Scientist: What surface does this nanobody cover on the TnpV protein from Emergencia sp. 1XD21-10?

The target sequence is: MNKRKISGERRKRMDLQKEEISYRKMGNVYLPEFQEDSEELIMEETVGKYGMMRARFLYEEKGATYSSMNLQGTLLPHLKEVNQTAEEMREMLIQKRVEALGLSEEMKNENPIKWVSSMQQITMEVENAIERELITI

The starting nanobody is: QVQLVESGGGLVQPGRSLRLSCAASGYDLGFLSVAWYRQAPGKQRELVASITRNGSTNYADSVKGRFTISRDNGKNTVYLQMNSLKPEDTAVYYCNVRALDYWGQGTQVTVSS

Here is the predicted structure of the unmutated complex.
Amino acid sequence: MNKRKISGERRKRMDLQKEEISYRKMGNVYLPEFQEDSEELIMEETVGKYGMMRARFLYEEKGATYSSMNLQGTLLPHLKEVNQTAEEMREMLIQKRVEALGLSEEMKNENPIKWVSSMQQITMEVENAIERELITI
Amino acid sequence: QVQLVESGGGLVQPGRSLRLSCAASGYDLGFLSVAWYRQAPGKQRELVASITRNGSTNYADSVKGRFTISRDNGKNTVYLQMNSLKPEDTAVYYCNVRALDYWGQGTQVTVSS
Repeated sequence: MNKRKISGERRKRMDLQKEEISYRKMGNVYLPEFQEDSEELIMEETVGKYGMMRARFLYEEKGATYSSMNLQGTLLPHLKEVNQTAEEMREMLIQKRVEALGLSEEMKNENPIKWVSSMQQITMEVENAIERELITI
Repeated sequence: QVQLVESGGGLVQPGRSLRLSCAASGYDLGFLSVAWYRQAPGKQRELVASITRNGSTNYADSVKGRFTISRDNGKNTVYLQMNSLKPEDTAVYYCNVRALDYWGQGTQVTVSS
């Protein structure tokens, strides 16, 4: 079990990390370590899927930026904003592409294989765009 | 997939202006960063200007103060206003959506007396 630290206060304290948290508490200079799957699930629950992806990118590739934002108390707001923006972007880009290609519920019923493959391609394109626009910058 | 159509190129005298347009279909450019690149004969393609979804801009040193990138989300179009054109600005200009790595076909700009 990774002992970075838990839900509570422990430095001089320890335990639930477990599940919890070995990552540092947001807004209290508590940095996640990204050492275990449970830490990632807690982060995703807090800031959403795209917020977690952004956090992981910053931690792995821009660690000084990650630490500075965490110490200044701006990390959590940034991650939540990234997630909200990404969800809006995803919805709009998928909808626009679906409209441009004429994909409909009737097509889904009449040719489900083509419908699924088209939706998978659109989704992959949109997710790649989100990653390049918002996550890995 | 995104379709990008550049227009506005042409032959102009030094010191004159041109405005290039990059119109998109299939995606909303308002959510995407867009860049203009150019490639002169025998040279590598180079970044000229870019604009992020939030409106932040960046320019190559060779065009700062002369070129302005902008967007009109209502027309789903990104523009490059090119003022005080010089012969060294002669190139094919390409519109690029960075997140999708998609490129238009290019529009020729020739600056010659």

Colleague: It covers two helical stretches, where methionines and leucines lie among charged side chains. Structures and outcomes alike are computed, so every verdict rests on a predicted interface rather than an assay. Numbering runs sequentially along each chain.

Scientist: What does R98Y do in CDR3?

Colleague: Binder Arg98 makes a backbone hydrogen bond to target Arg132. The substitution is predicted to boost binding, and this mutant becomes the reference, the best design so far, on which further mutants are built and judged. Tyr98 keeps the bond and also packs against Arg132, probably because a ring suits that arginine better than another positive charge does.

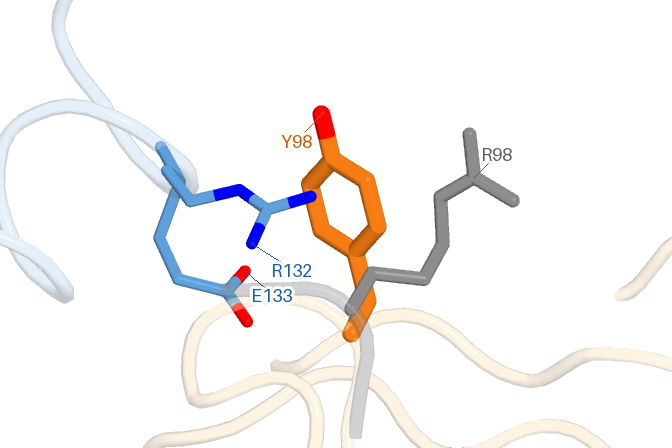
R98Y near target Arg132 and Glu133, with the old side chain gray, the new one orange and target residues blue. Here and below, any dashes link polar atoms that lie close in one sampled model; the text goes by what most predictions agree on, which may be fewer bonds.

Scientist: And S56G, in CDR2?

Colleague: Binder Ser56 has no lasting contact with the target. The change is predicted to be neutral, so the reference stands. Glycine makes no stable contact either, which likely explains it.

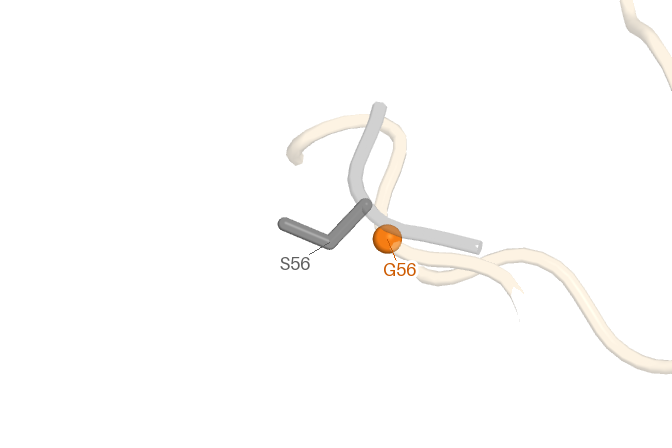
S56G, with no target residue close enough to draw.

Scientist: What about Y98R/Y102R?

Colleague: In CDR3, Tyr98 lies against target Arg132, and Tyr102 grazes target Glu125. The mutant ranks far lower, and no reliable complex is predicted. Since the starting design docks with Arg98, suspicion falls on the change at 102.

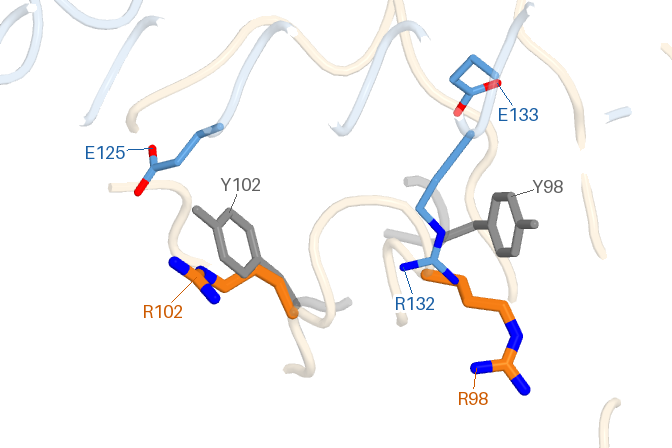
Y98R/Y102R laid onto the reference pose, with target Glu125, Arg132 and Glu133.

Scientist: How does G26L/Y27H fare in CDR1?

Colleague: Binder Gly26 brushes target Lys96, Arg97 and Ala100. Binder Tyr27 rests on target Leu93 and Arg97 and hydrogen-bonds to Arg97 and Glu125. The pair is predicted to diminish binding greatly, leaving the nanobody's placement uncertain. Leucine may constrain the loop, or histidine may fill tyrosine's space poorly.

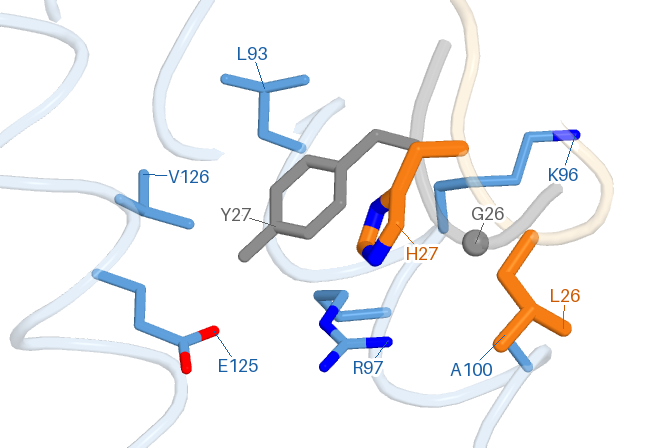
G26L/Y27H laid onto the reference pose, near target Leu93, Lys96, Arg97 and Glu125.

Scientist: And Y102N alone?

Colleague: Binder Tyr102 has only that glancing contact with target Glu125. The mutant comes out far behind in the prediction, with no dependable docking. So light a contact doesn't explain this; perhaps the ring supports CDR3's shape.

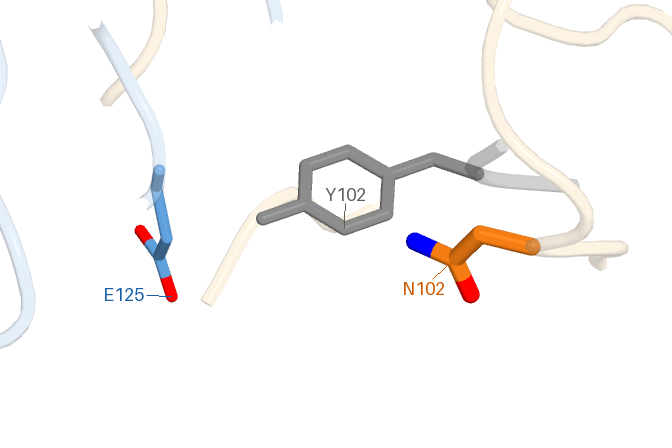
Y102N laid onto the reference pose, beside target Glu125.

Scientist: What happens with Y27G?

Colleague: Binder Tyr27 spans both helical stretches, from target Leu93 and Arg97 to Glu125. The substitution is predicted to be strongly deleterious. No convincing complex emerges, plausibly because glycine removes that bridge and loosens CDR1.

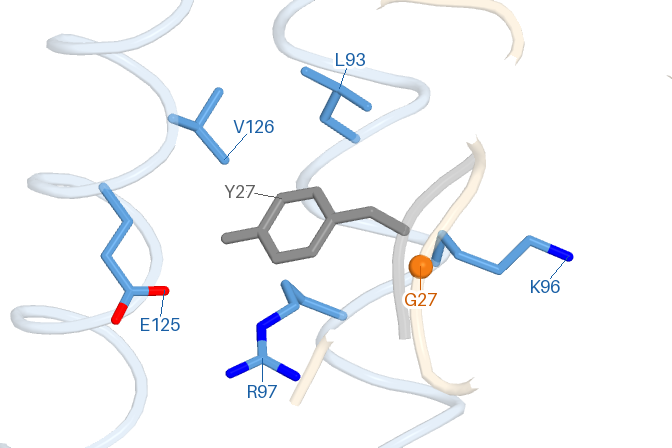
Y27G laid onto the reference pose, near target Leu93, Arg97 and Glu125.

Scientist: And D28E/D101L?

Colleague: Asp28 in CDR1 skims target Leu93 and Lys96, while Asp101 in CDR3 skims target Arg132. This mutant is predicted to bind much more weakly and cannot be placed reliably. Losing a negative charge near Arg132 might matter, though either substitution could be responsible.

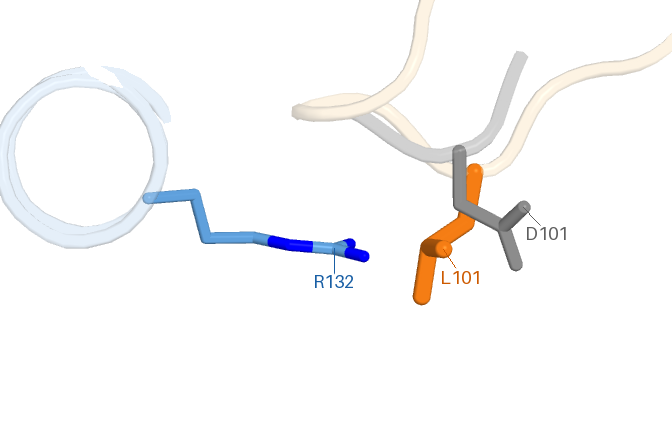
D101L laid onto the reference pose, beside target Arg132.

Scientist: What does D101G do by itself?

Colleague: Binder Asp101, again, only just reaches target Arg132. The mutant ranks far lower, also without a trustworthy complex. Position 101 therefore matters on its own, perhaps through charge attraction or loop shape, since its direct contact is slight.

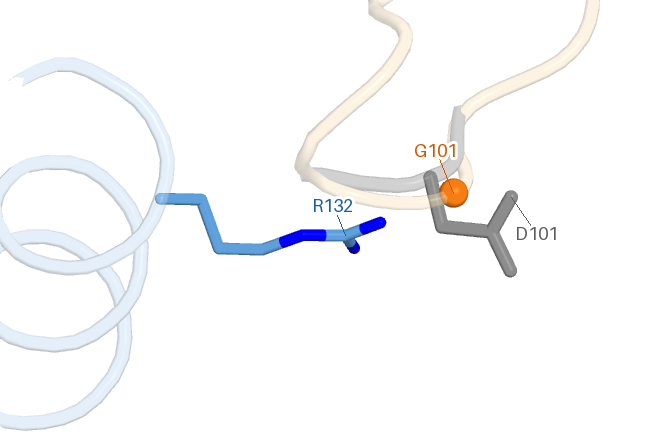
D101G laid onto the reference pose, beside target Arg132.

Scientist: How about Y27W/F31Y?

Colleague: In CDR1, Tyr27 bridges target Leu93, Arg97 and Glu125, and Phe31 covers target Met89, Met92 and Leu93. The pair is predicted to boost binding greatly and gives the new reference. Trp27 gives up tyrosine's hydrogen bonds but packs against the same residues plus target Val126. Tyr31 keeps the hydrophobic patch and adds target Glu88, while binder Gly26 gains a backbone hydrogen bond to Arg97. Larger aromatics probably cover this surface more fully, though neither can be credited separately.

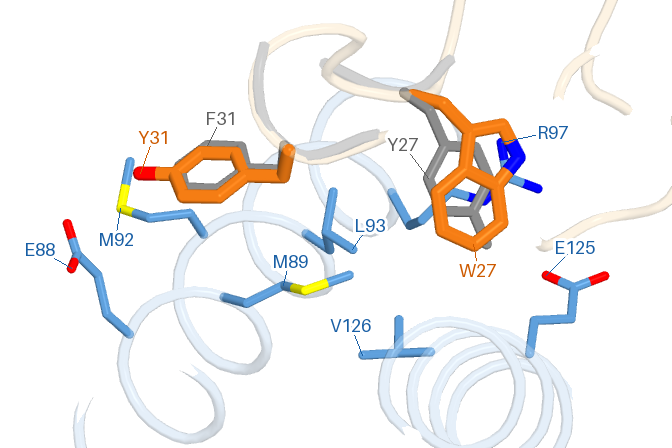
Y27W/F31Y with target Glu88, Met89, Met92, Leu93, Arg97, Glu125 and Val126.

Scientist: What comes of Y31F/Y98H/D101N?

Colleague: Binder Tyr31 covers target Glu88 and the methionine patch. Binder Tyr98 packs and bonds with target Arg132, which Asp101 grazes. The mutant comes out far behind in the prediction. Phe31 loses Glu88, and His98 and Asn101 merely brush Arg132. A looser hold on that arginine is a plausible cause, but the effects can't be separated.

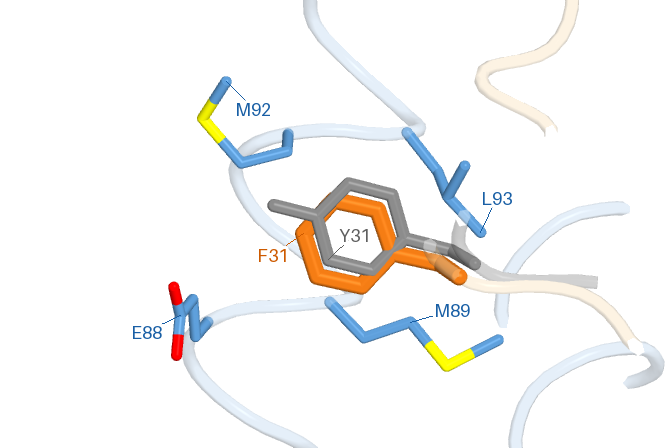
Y31F with target Glu88, Met89, Met92 and Leu93.

Scientist: And R53L/S56I/L100F?

Colleague: In CDR2, Arg53 leans on target Leu134 and Ser56 has no regular partner. In CDR3, Leu100 lightly meets target Glu125 and Ala129. The combination is predicted to be beneficial and becomes the reference. Leu53 keeps Leu134, Ile56 still lacks a partner, and Phe100 nestles against target Leu93, Glu125, Val126 and Ala129.

Elsewhere, binder Trp27 loses its packing with Leu93, Arg97 and Glu125. Binder Val2 gains target Arg97 and Leu101, and binder Asp28 gains target Lys96. Phe100 seems to take over the hydrophobic space between the helices, although no mutant isolates its effect.

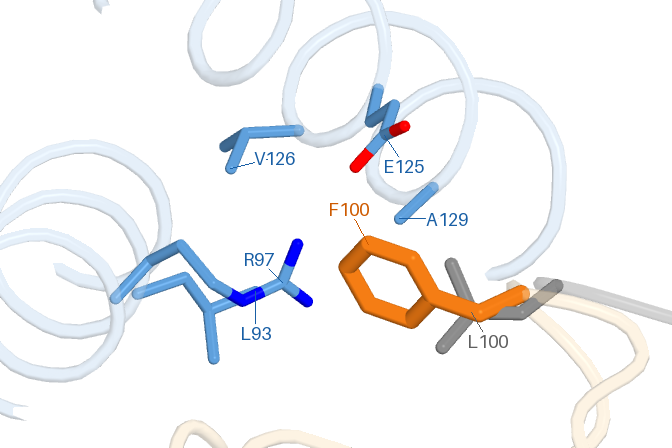
L100F with target Leu93, Arg97, Glu125, Val126 and Ala129.

Scientist: What does G26L/L53Y do?

Colleague: Binder Gly26 bonds through its backbone to target Arg97, and binder Leu53 rests on target Leu134. This mutant is predicted to bind more weakly. Leu26 trades the bond for packing, and Tyr53 adds target Met89. Binder Trp27 regains Arg97 and Glu125, and Tyr31 picks up target Leu93, but Phe100 loses Leu93 and Val2 loses its packing. The new arrangement apparently costs more than it gains.

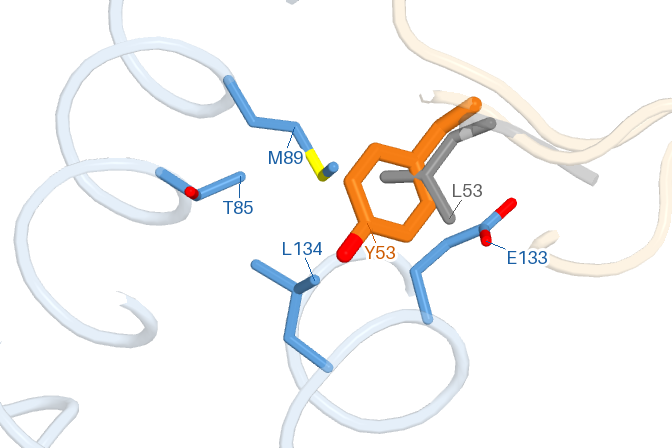
L53Y with target Thr85, Met89, Glu133 and Leu134.

Scientist: And W27Y/Y31F/Y98R?

Colleague: In the reference, Trp27 just skims target Lys96 and Arg97, Tyr31 covers target Glu88, Met89 and Met92, and Tyr98 holds target Arg132. Restoring the starting residues is predicted to be strongly deleterious. Tyr27 packs against target Leu93 and Arg97, Phe31 keeps the same partners, and Arg98 leaves Arg132 for a salt bridge with target Glu133. Binder Gly26 loses its bond and Asp28 its packing. The salt bridge seemingly cannot offset these combined losses.

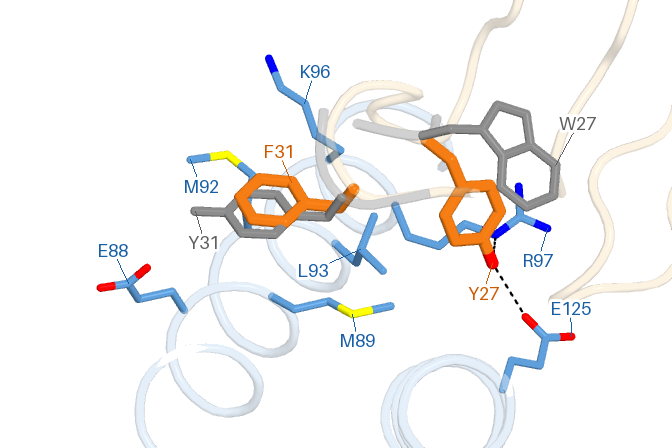
W27Y/Y31F with target Glu88, Met89, Met92, Leu93, Lys96, Arg97 and Glu125.

Scientist: How does G26P fare?

Colleague: Binder Gly26 has its backbone bond to target Arg97. The mutant ranks far lower, with no credible bound arrangement. Proline restricts the backbone, and since both leucine-bearing mutants here also fall behind, the loop may need glycine's flexibility or small size.

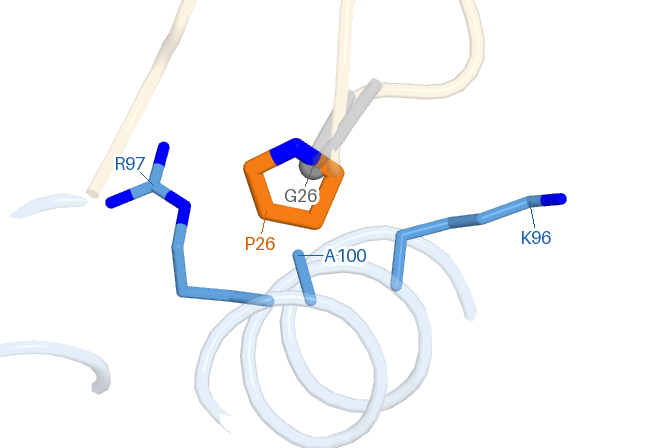
G26P laid onto the reference pose, with target Lys96, Arg97 and Ala100.

Scientist: What about G30R, in CDR1?

Colleague: Binder Gly30 makes no persistent target contact. Predicted binding is about unchanged, and the reference stays. Arg30 grazes target Met92, while binder Val2 and Gly26 lose their hold on target Arg97, and Asp28 on target Lys96. Those peripheral contacts may therefore be dispensable.

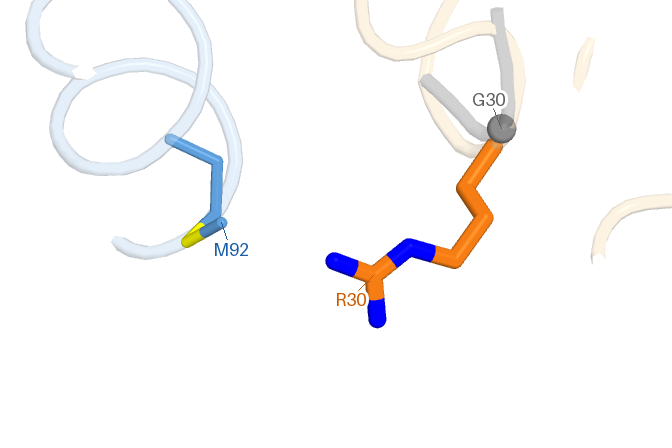
G30R beside target Met92.

Scientist: Which design is best overall?

Colleague: The one carrying Y27W/F31Y/R53L/S56I/R98Y/L100F. It is predicted to bind far more tightly than the start, with a confidently modelled interface.

Its sequence is: QVQLVESGGGLVQPGRSLRLSCAASGWDLGYLSVAWYRQAPGKQRELVASITLNGITNYADSVKGRFTISRDNGKNTVYLQMNSLKPEDTAVYYCNVYAFDYWGQGTQVTVSS

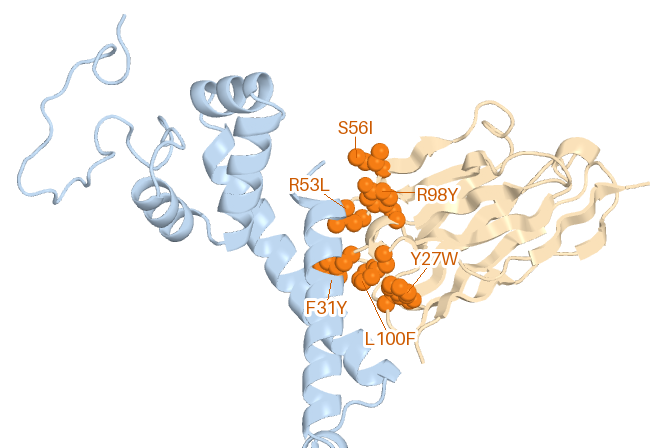
The final complex, with the target pale blue, the binder pale orange and side chains that differ from the start as orange spheres.

Scientist: So what does this target want from a binder?

Colleague: The predictions favor aromatic rings across its helices: binder Tyr98 against target Arg132, Tyr31 over Glu88, Met89 and Met92, and Phe100 among Leu93, Val126 and Ala129. Binder Trp27 and Leu53 also belong to favored combinations, though only Tyr98's benefit is isolated. Around them, binder Leu32 covers target Leu93, Ser33 hydrogen-bonds to target Glu133, and Ala99 fits against target Ala129 and Glu133.

The predictions also favor keeping binder Gly26, Asp101 and Tyr102, despite their modest contacts, while positions 30 and 56 tolerate the changes tried. They argue against a bulky or rigid residue at 26, stripping the ring from 27, 98 or 102, and removing the acid at 101.